# Redesigning a nanobody against a SAM domain-containing protein

The target is a SAM domain-containing protein from Rhizophagus irregularis: MDLCLKEIIHNFTTNELLFYLDNLNLQLDQEDIEILKRSKISGPNFLHLNKEDLLRINLELGPAITLSVFISKINAGTVQQEDLIPCIMRMKRPYSEYF

The starting binder, a nanobody numbered sequentially along its chain, is: QVQLQESGGGLVQAGGSLRLSCAASGNIFSKMTLGWYRQAPGKERELVASITRNDVTYYADSVKGRFTISRDNAKNTVYLQMNSLKPEDTAVYYCAAADGYSVVFEAAFAGGYAYWGQGTQVTVSS

Predicted structure:
């Protein structure tokens, strides 16, 4: 039921994930984006990262905390989900294919 | 608040190229995600390409490898370079901009594209 955001993220390629994250207000800069890209972080991996993993790939402490908190909120189901309706319309298909 | 003006459309032979420009008014351009959409007669408007403030790009599968989106923050302008054009690319092309938490690839999510241009016609003859 409340796995819709996780399911959407799980299906992201690296580029789709980065495009999504850079449209959120997470205060990532261009170097943060490049680090994640070089590390080939994709949707399936992203949800399993913790702060220590993020520091290991050389993110600075600020971005590492920001992303780890965001990931934790997704996994706990506490991200605001009213903007996810309909979840199935998100990233994989044009809007018209879901209705 | 933000006004978008497209230019560069026209008639071109299949296999040809066009470069679309979209000039923006306002001083928050560098913080926006910008996109190009197109709408062919009888079809829904679809995302063609988009670029975030950190230059992360996204392309529809139908245009990957042929189209390139870019931005010039000094000129408040976003471009769409269209190469190897096909008759199927015939459409009105719209520039769009989002501030805040735009959702992604299409105007499907909350915070989607808030500003739209008037459109420019691209016609590709066979």
């Amino acid at each position: 039921m409340d796995l819709c955001l996780k399911e959407i993220i799980h299906n992201f390629t690296t580029n789709e994930l980065l495009f999504y994250l850079d449209n959120l207000n997470l205060q990532l800069d261009q170097e943060d984006i490049e680090i994640l890209k070089r590390s080939k972080i994709s949707g399936p991996n992203f949800l399993h990262l913790n702060k220590e993993d993020l520091l290991r790939i050389n993110l600075e402490l600020g971005p590492a905390i920001t992303l780890s908190v965001f990931i934790s909120k997704i996994n706990a189901g506490t991200v605001q989900q009213e903007d996810l309706i309909p979840c199935i319309m998100r990233m994989k298909r044009p809007y018209s294919e879901y209705f | 608040q933000v006004q978008l003006q497209e230019s560069g459309g026209g008639l071109v032979q299949a296999g040809g190229s066009l470069r679309l420009s979209c000039a923006a008014s306002g001083n928050i351009f560098s913080k926006m995600t910008l996109g190009w959409y197109r709408q062919a007669p009888g079809k829904e408007r679809e995302l063609v390409a988009s670029i975030t403030r950190n230059d992360v790009t996204y392309y529809a599968d139908s245009v990957k490898g042929r189209f390139t989106i870019s931005r010039d923050n000094a000129k408040n302008t976003v471009y769409l370079q269209m190469n190897s054009l096909k008759p199927e690319d015939t459409a009105v092309y719209y520039c769009a901009a989002a501030d805040g938490y735009s959702v992604v690839f299409e105007a499907a999510f909350a915070g989607g594209y808030a500003y739209w241009g008037q459109g420019t016609q691209v016609t590709v003859s066979s």

Every structure here, and every gain, loss or tie in binding, is computed rather than measured.

Round 1. If R53P, N54D and Y58I are built into the binder, the target is predicted to find it a far looser partner. The variant has no reliable pose. The original CDR2 Asn54 hydrogen-bonds to target Asp22 and the backbone of Leu28 and Gln30, so an aspartate here may bring unwelcome negative charge. The starting design stays.

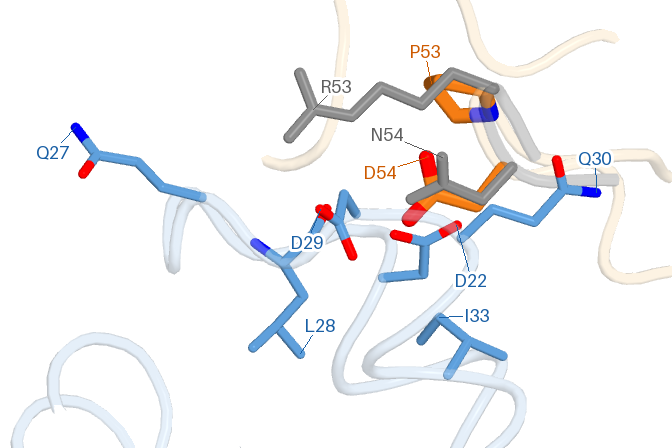
N54D and R53P overlaid on the earlier pose near target Asp22, Leu28 and Gln30, with old side chains gray, new ones orange and target residues blue. Only one of the repeated predictions is pictured each time, with dashes for its possible hydrogen bonds; the text counts only contacts that most of the models share.

Round 2. For V56N, Y58S, Y101N and A110H, the computed effect on binding is strongly unfavorable. Binder Val56 and Tyr58 normally cover target Phe19, and Tyr101 rests on target Leu24. Small polar side chains probably cover these greasy surfaces poorly, though no dependable pose emerges to confirm it.

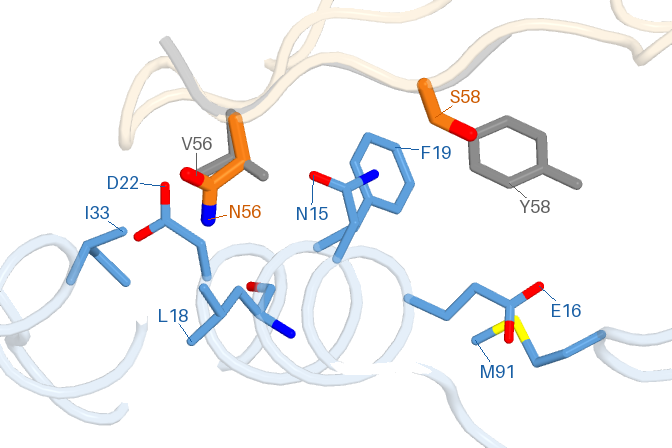
V56N and Y58S overlaid on the earlier pose near target Leu18 and Phe19.

Round 3. Introducing V104R and F109D into CDR3 raises the predicted affinity. The binder shifts: Val104 lay against target Phe19 and Tyr20, whereas Arg104 reaches target Ile85, and binder Val103 picks up target Leu24. Position 109 makes no lasting contact either way. The contacts don't reveal which replacement helps, and both carry forward in the best design so far.

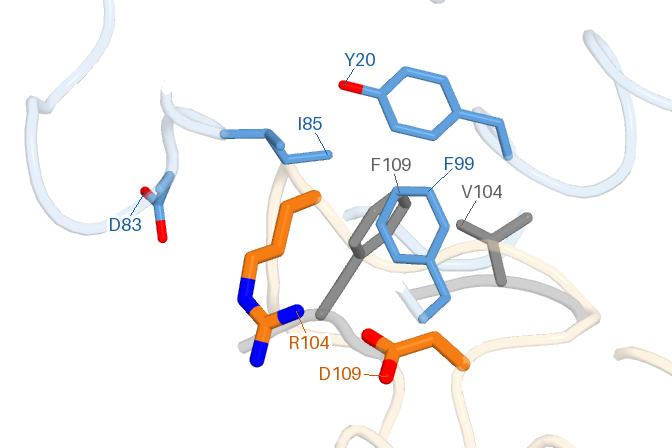
V104R and F109D, with the old binder overlaid on the new pose, and target Tyr20, Asp83 and Ile85.

Round 4. The T33V, G100D and Y101Q variant's modelled affinity decreases. Valine resembles the binder's CDR1 Thr33 in shape but lacks its hydroxyl, and the hydrogen bond to target Asn23 disappears. Binder Gln101 gives up tyrosine's contact with target Asn25, Asp100 only grazes that residue, and Val103 slips off target Leu24. Any of these losses could contribute.

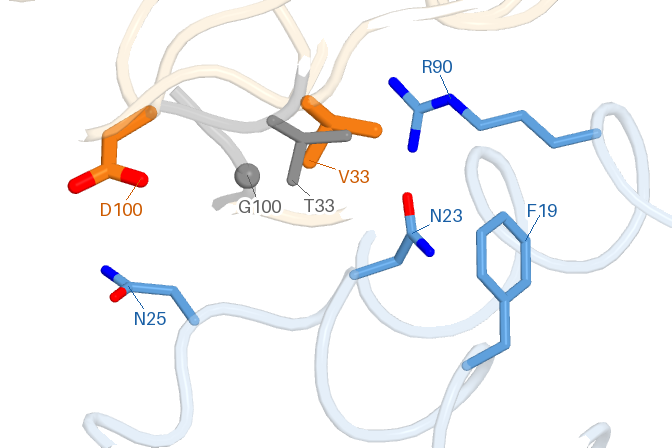
T33V and G100D with target Phe19, Asn23 and Asn25.

Round 5. Assuming the binder acquires Y101Q, S102R and F105L, the complex is expected to be about as stable as before. These CDR3 positions had modest contacts around target Asn23, Leu24 and Asn25, which fade as the pose moves. They seem to contribute little in this arrangement. The round 3 design stays.

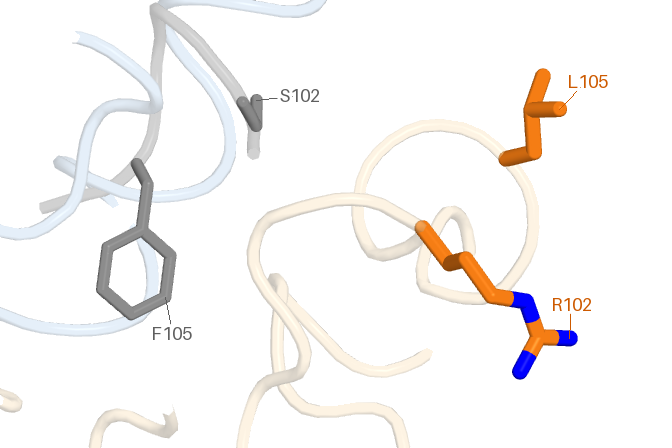
F105L and S102R, with the old binder overlaid on the new pose and no target residue close enough to draw.

Round 6. With T33I, T52I, V56R and Y101L, predicted affinity is severely compromised, and the binder finds no convincing placement. The isoleucines remove the hydroxyls with which binder Thr33 and Thr52 can bond to target Asn23 and Asp22. Arg56 also brings a long, charged side chain to where valine met target Leu18 and Phe19.

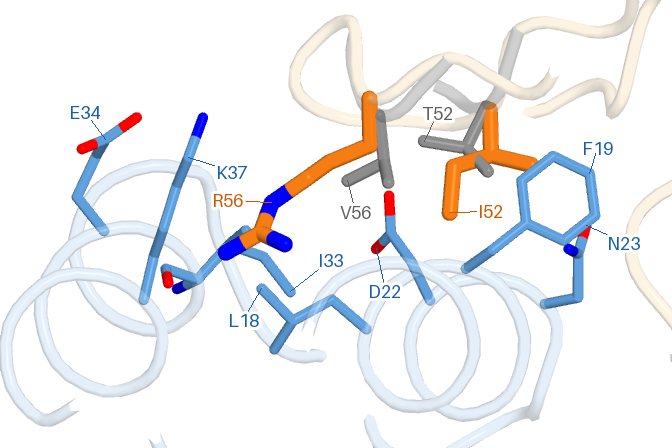
V56R and T52I overlaid on the earlier pose near target Leu18, Phe19 and Asp22.

Round 7. If S50V and D55S go into CDR2, the target should see a looser partner, by prediction. Binder Val50 touches target Phe19 just as serine did, while position 55 trades a faint contact with target Gln30 for one with Asp22. The pose shifts and binder Val103 loses target Leu24, but the local contacts don't explain the drop.

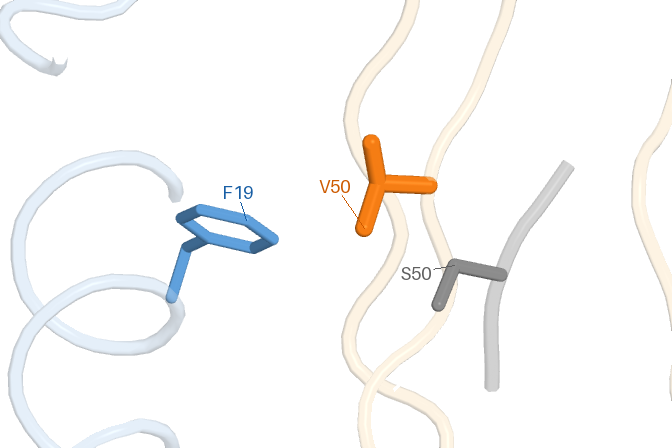
S50V beside target Phe19.

Round 8. For T52D and Y58F, the modelled effect is very unfavorable, with no trustworthy pose. Phenylalanine keeps the ring that binder Tyr58 lays against target Glu16 and Phe19. The likelier problem is Asp52, which replaces a hydrogen-bond donor to target Asp22 with a like charge.

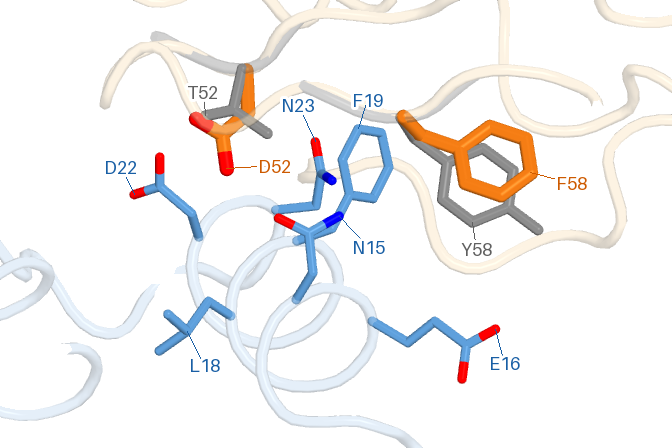
T52D and Y58F overlaid on the earlier pose near target Glu16, Phe19 and Asp22.

Round 9. Introducing T52V, R53S, N54F and V56L sharply lowers the predicted affinity. No settled complex appears. Binder Thr52 and Asn54 hydrogen-bond to target Asp22, and Arg53 now forms a salt bridge with it. Removing those side chains together probably leaves the carboxylate short of partners.

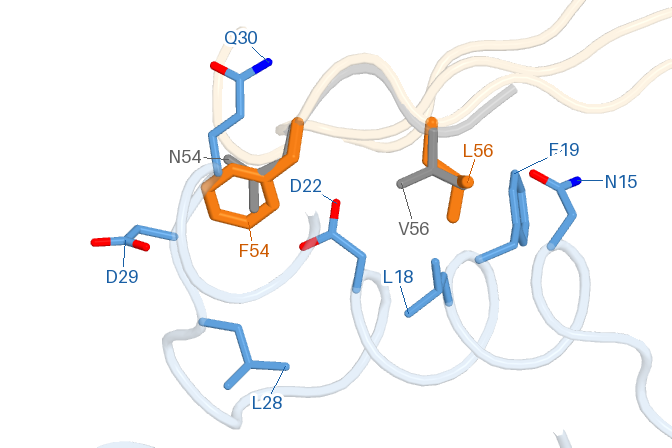
N54F and V56L overlaid on the earlier pose near target Phe19, Asp22 and Gln30.

Round 10. The S50E, T52D, Y101W and A107W variant's computed affinity falls steeply, and its placement is uncertain. Binder Ser50 and Thr52 both sit against target Phe19, so the variant would put acids by an aromatic ring and close to target Asp22. The role of the CDR3 tryptophans can't be separated out.

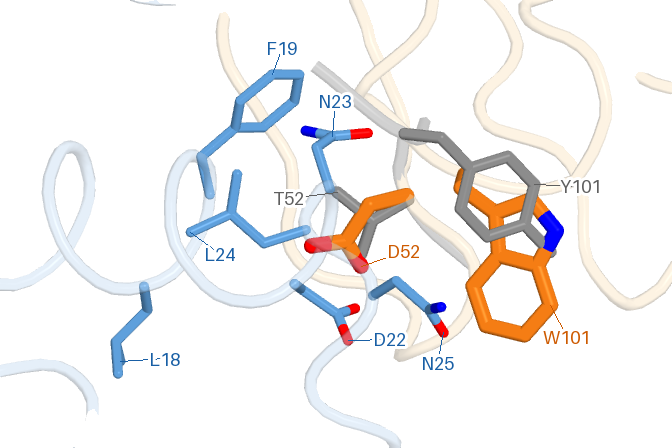
Y101W and T52D overlaid on the earlier pose near target Phe19, Asp22 and Asn25.

Round 11. Assuming the binder takes on T52N, G100K, S102E and A107V, the complex is predicted to be much less stable. Without a credible pose, the cause is open. The CDR3 positions had little or no contact, which casts suspicion on binder position 52: asparagine can donate hydrogen bonds, but may not fit between target Phe19 and Asp22.

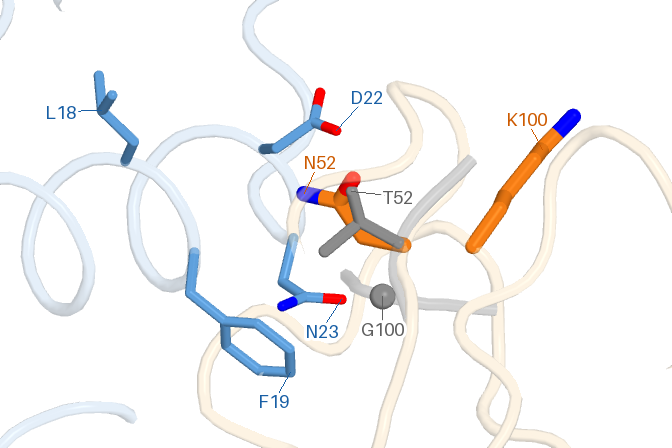
T52N and G100K overlaid on the earlier pose near target Phe19, Asp22 and Asn23.

Round 12. With S50L, V56L and V103P, expected affinity is badly compromised and no pose is well supported. The larger leucines may crowd target Phe19, which binder Ser50 and Val56 already touch. Proline could also bend CDR3 where Val103 meets target Leu24 and Asp83.

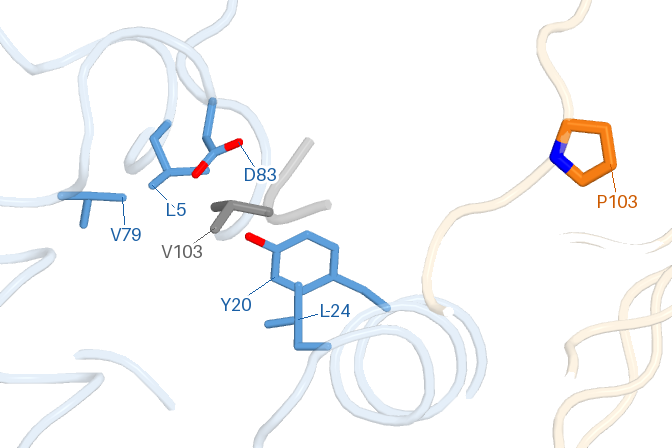
V103P overlaid on the earlier pose near target Tyr20, Leu24 and Asp83.

Round 13. If the binder receives T52S, E106G and A107G, the target is predicted to find it an essentially unchanged partner. Binder Ser52 keeps threonine's hydrogen bond to target Asp22 and its contact with Phe19, suggesting that a small hydroxyl side chain is what this spot needs. Binder position 106 loses target Tyr95, while Tyr101 and Arg104 take over target Leu24 from Val103. The round 3 design remains the best design so far.

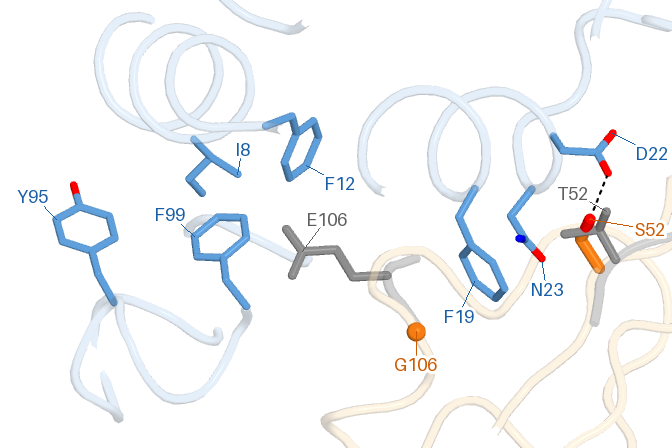
T52S and E106G with target Phe19, Asp22 and Tyr95.

Round 14. For M32L, Y58I and E106P, the computed effect is favorable. In a shifted pose, binder Ile58 keeps target Phe19 and swaps Glu16 for Phe99. Binder Pro106 meets target Tyr98 and Phe99, where glutamate touched Tyr95, and Leu32 stays out of contact. Nonpolar side chains plausibly suit these aromatic rings. Y58I also appeared in round 1, so that loss probably came from its companions. All three replacements carry forward.

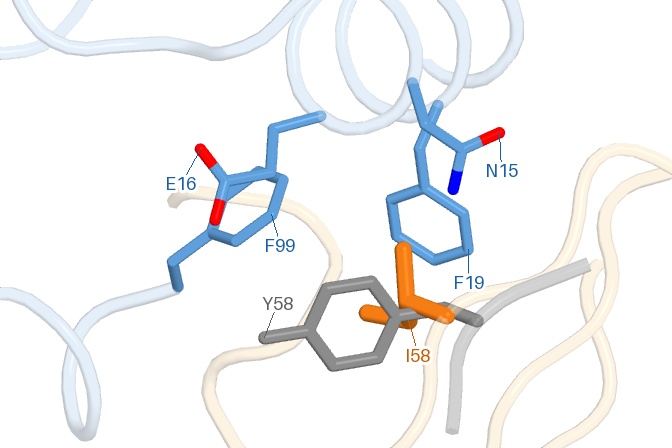
Y58I with target Glu16, Phe19 and Phe99.

Round 15. Introducing N54F and T57N lowers the modelled affinity. Binder Phe54 still lies against target Asp22, Asp29, Gln30 and Ile33, but asparagine's hydrogen bonds are gone. Binder position 57 bonds to target Asn15 through its backbone, and that bond survives. The loss therefore seems to come from position 54, where bulk cannot stand in for polar bonds.

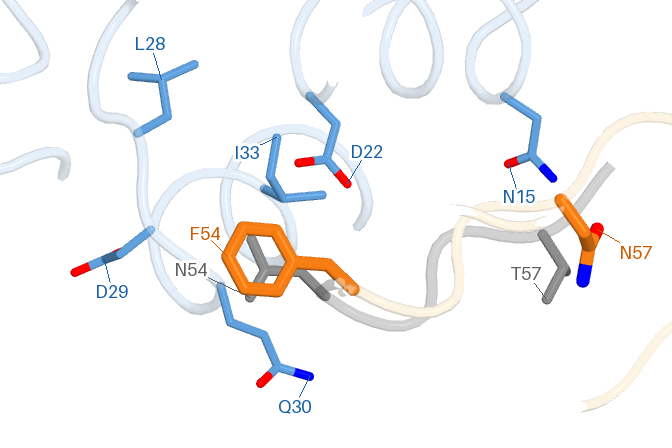
N54F and T57N with target Asn15, Asp22 and Gln30.

Round 16. The R53K, Y59P, Y101G and A108P variant's predicted affinity increases. Binder Arg53 had drifted to the edge of target Asp22, whereas Lys53 forms a salt bridge with it and bonds to its backbone. Gly101 gives up tyrosine's packing on target Asn23, Leu24 and Asn25 for a backbone-to-backbone hydrogen bond with Asn23, perhaps because glycine lets the loop approach closely. Neither new proline holds a contact. The pose shifts, and the whole set joins the best design so far.

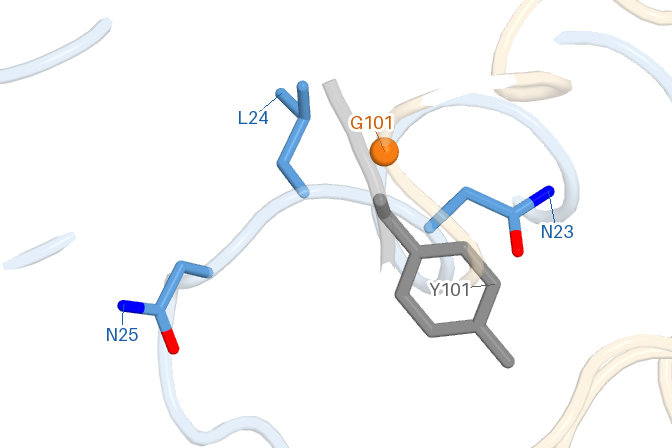
Y101G with target Asn23, Leu24 and Asn25.

Round 17. Assuming N54L, D55H, V56T and R104V are added, the complex is expected to be less stable. Binder Leu54 keeps only its backbone hydrogen bond to target Asp22, and His55 loses aspartate's bond to target Gln30. Val104 still touches target Tyr20, Leu24 and Asp83, but cannot make the salt bridge that arginine now forms with Asp83. With packing largely preserved, including at Thr56, the missing polar bonds are the likely cost.

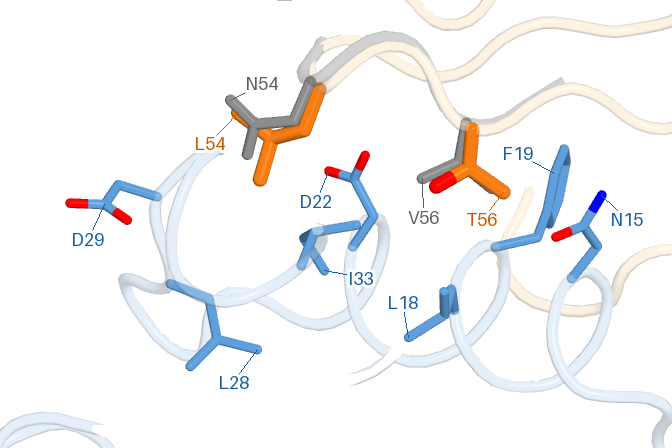
N54L and V56T with target Leu18, Phe19, Asp22 and Leu28.

Round 18. With V56I, V103T, R104K and F105L, predicted affinity is compromised. Binder Lys104 retains the charge but not the salt bridge to target Asp83. Binder Phe105 had settled among target Leu5, Ile8, Tyr20, Asp83 and Pro86, while leucine reaches only Tyr20 and Asn23. F105L was tolerated in round 5, when the ring had little contact, so its cost probably depends on the pose. Ile56 adds target Ile33 and Thr103 touches little, but the shift also brings binder Asp61 near the like-charged target Glu97.

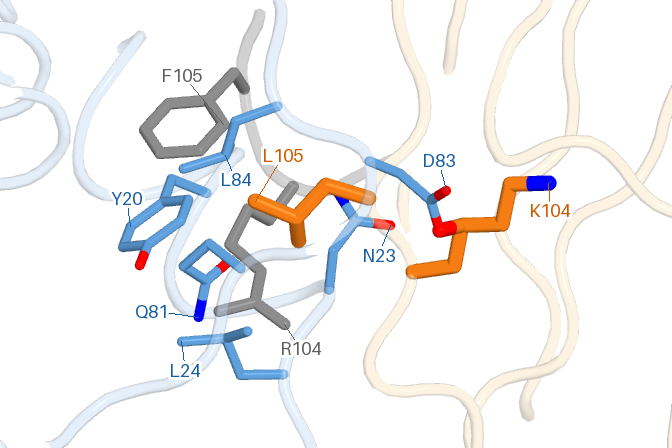
F105L and R104K, with the old binder overlaid on the new pose, and target Tyr20, Asn23 and Asp83.

The best design overall comes from round 16. It carries M32L, R53K, Y58I, Y59P, Y101G, V104R, E106P, A108P and F109D, has a confidently modelled interface, and is predicted to bind far better than the start.

Its sequence is: QVQLQESGGGLVQAGGSLRLSCAASGNIFSKLTLGWYRQAPGKERELVASITKNDVTIPADSVKGRFTISRDNAKNTVYLQMNSLKPEDTAVYYCAAADGGSVRFPAPDAGGYAYWGQGTQVTVSS

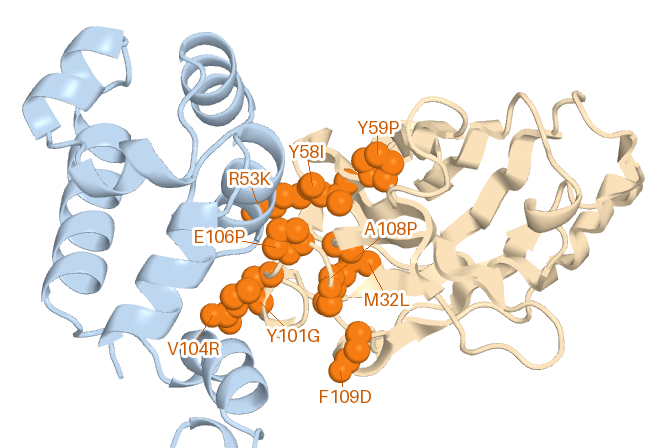
The final complex, with the target pale blue, the binder pale orange and side chains that differ from the start as orange spheres.

The predictions favor a binder that surrounds target Asp22 with polar partners from CDR2: threonine or serine at 52, lysine at 53 and asparagine at 54, with Asp55 bonding to target Gln30. Next door, target Phe19 is best covered by compact side chains, namely binder Ser50, Val56, Ile58 and Pro106. Target Asn23 takes hydrogen bonds from binder Thr33 and the Gly101 backbone, and target Asn15 from the Thr57 backbone. In CDR3, the favored pose pairs Arg104 with target Asp83 and rests the Phe105 ring on the nonpolar patch of target Leu5, Ile8, Tyr20 and Pro86.

Because replacements always came in groups, individual roles remain inferences. Still, the predictions argue against acids at binder positions 52 and 54, against larger or charged side chains at 50 and 56, and against trading the hydrogen bonds at 33, 52 and 54 for hydrophobic bulk.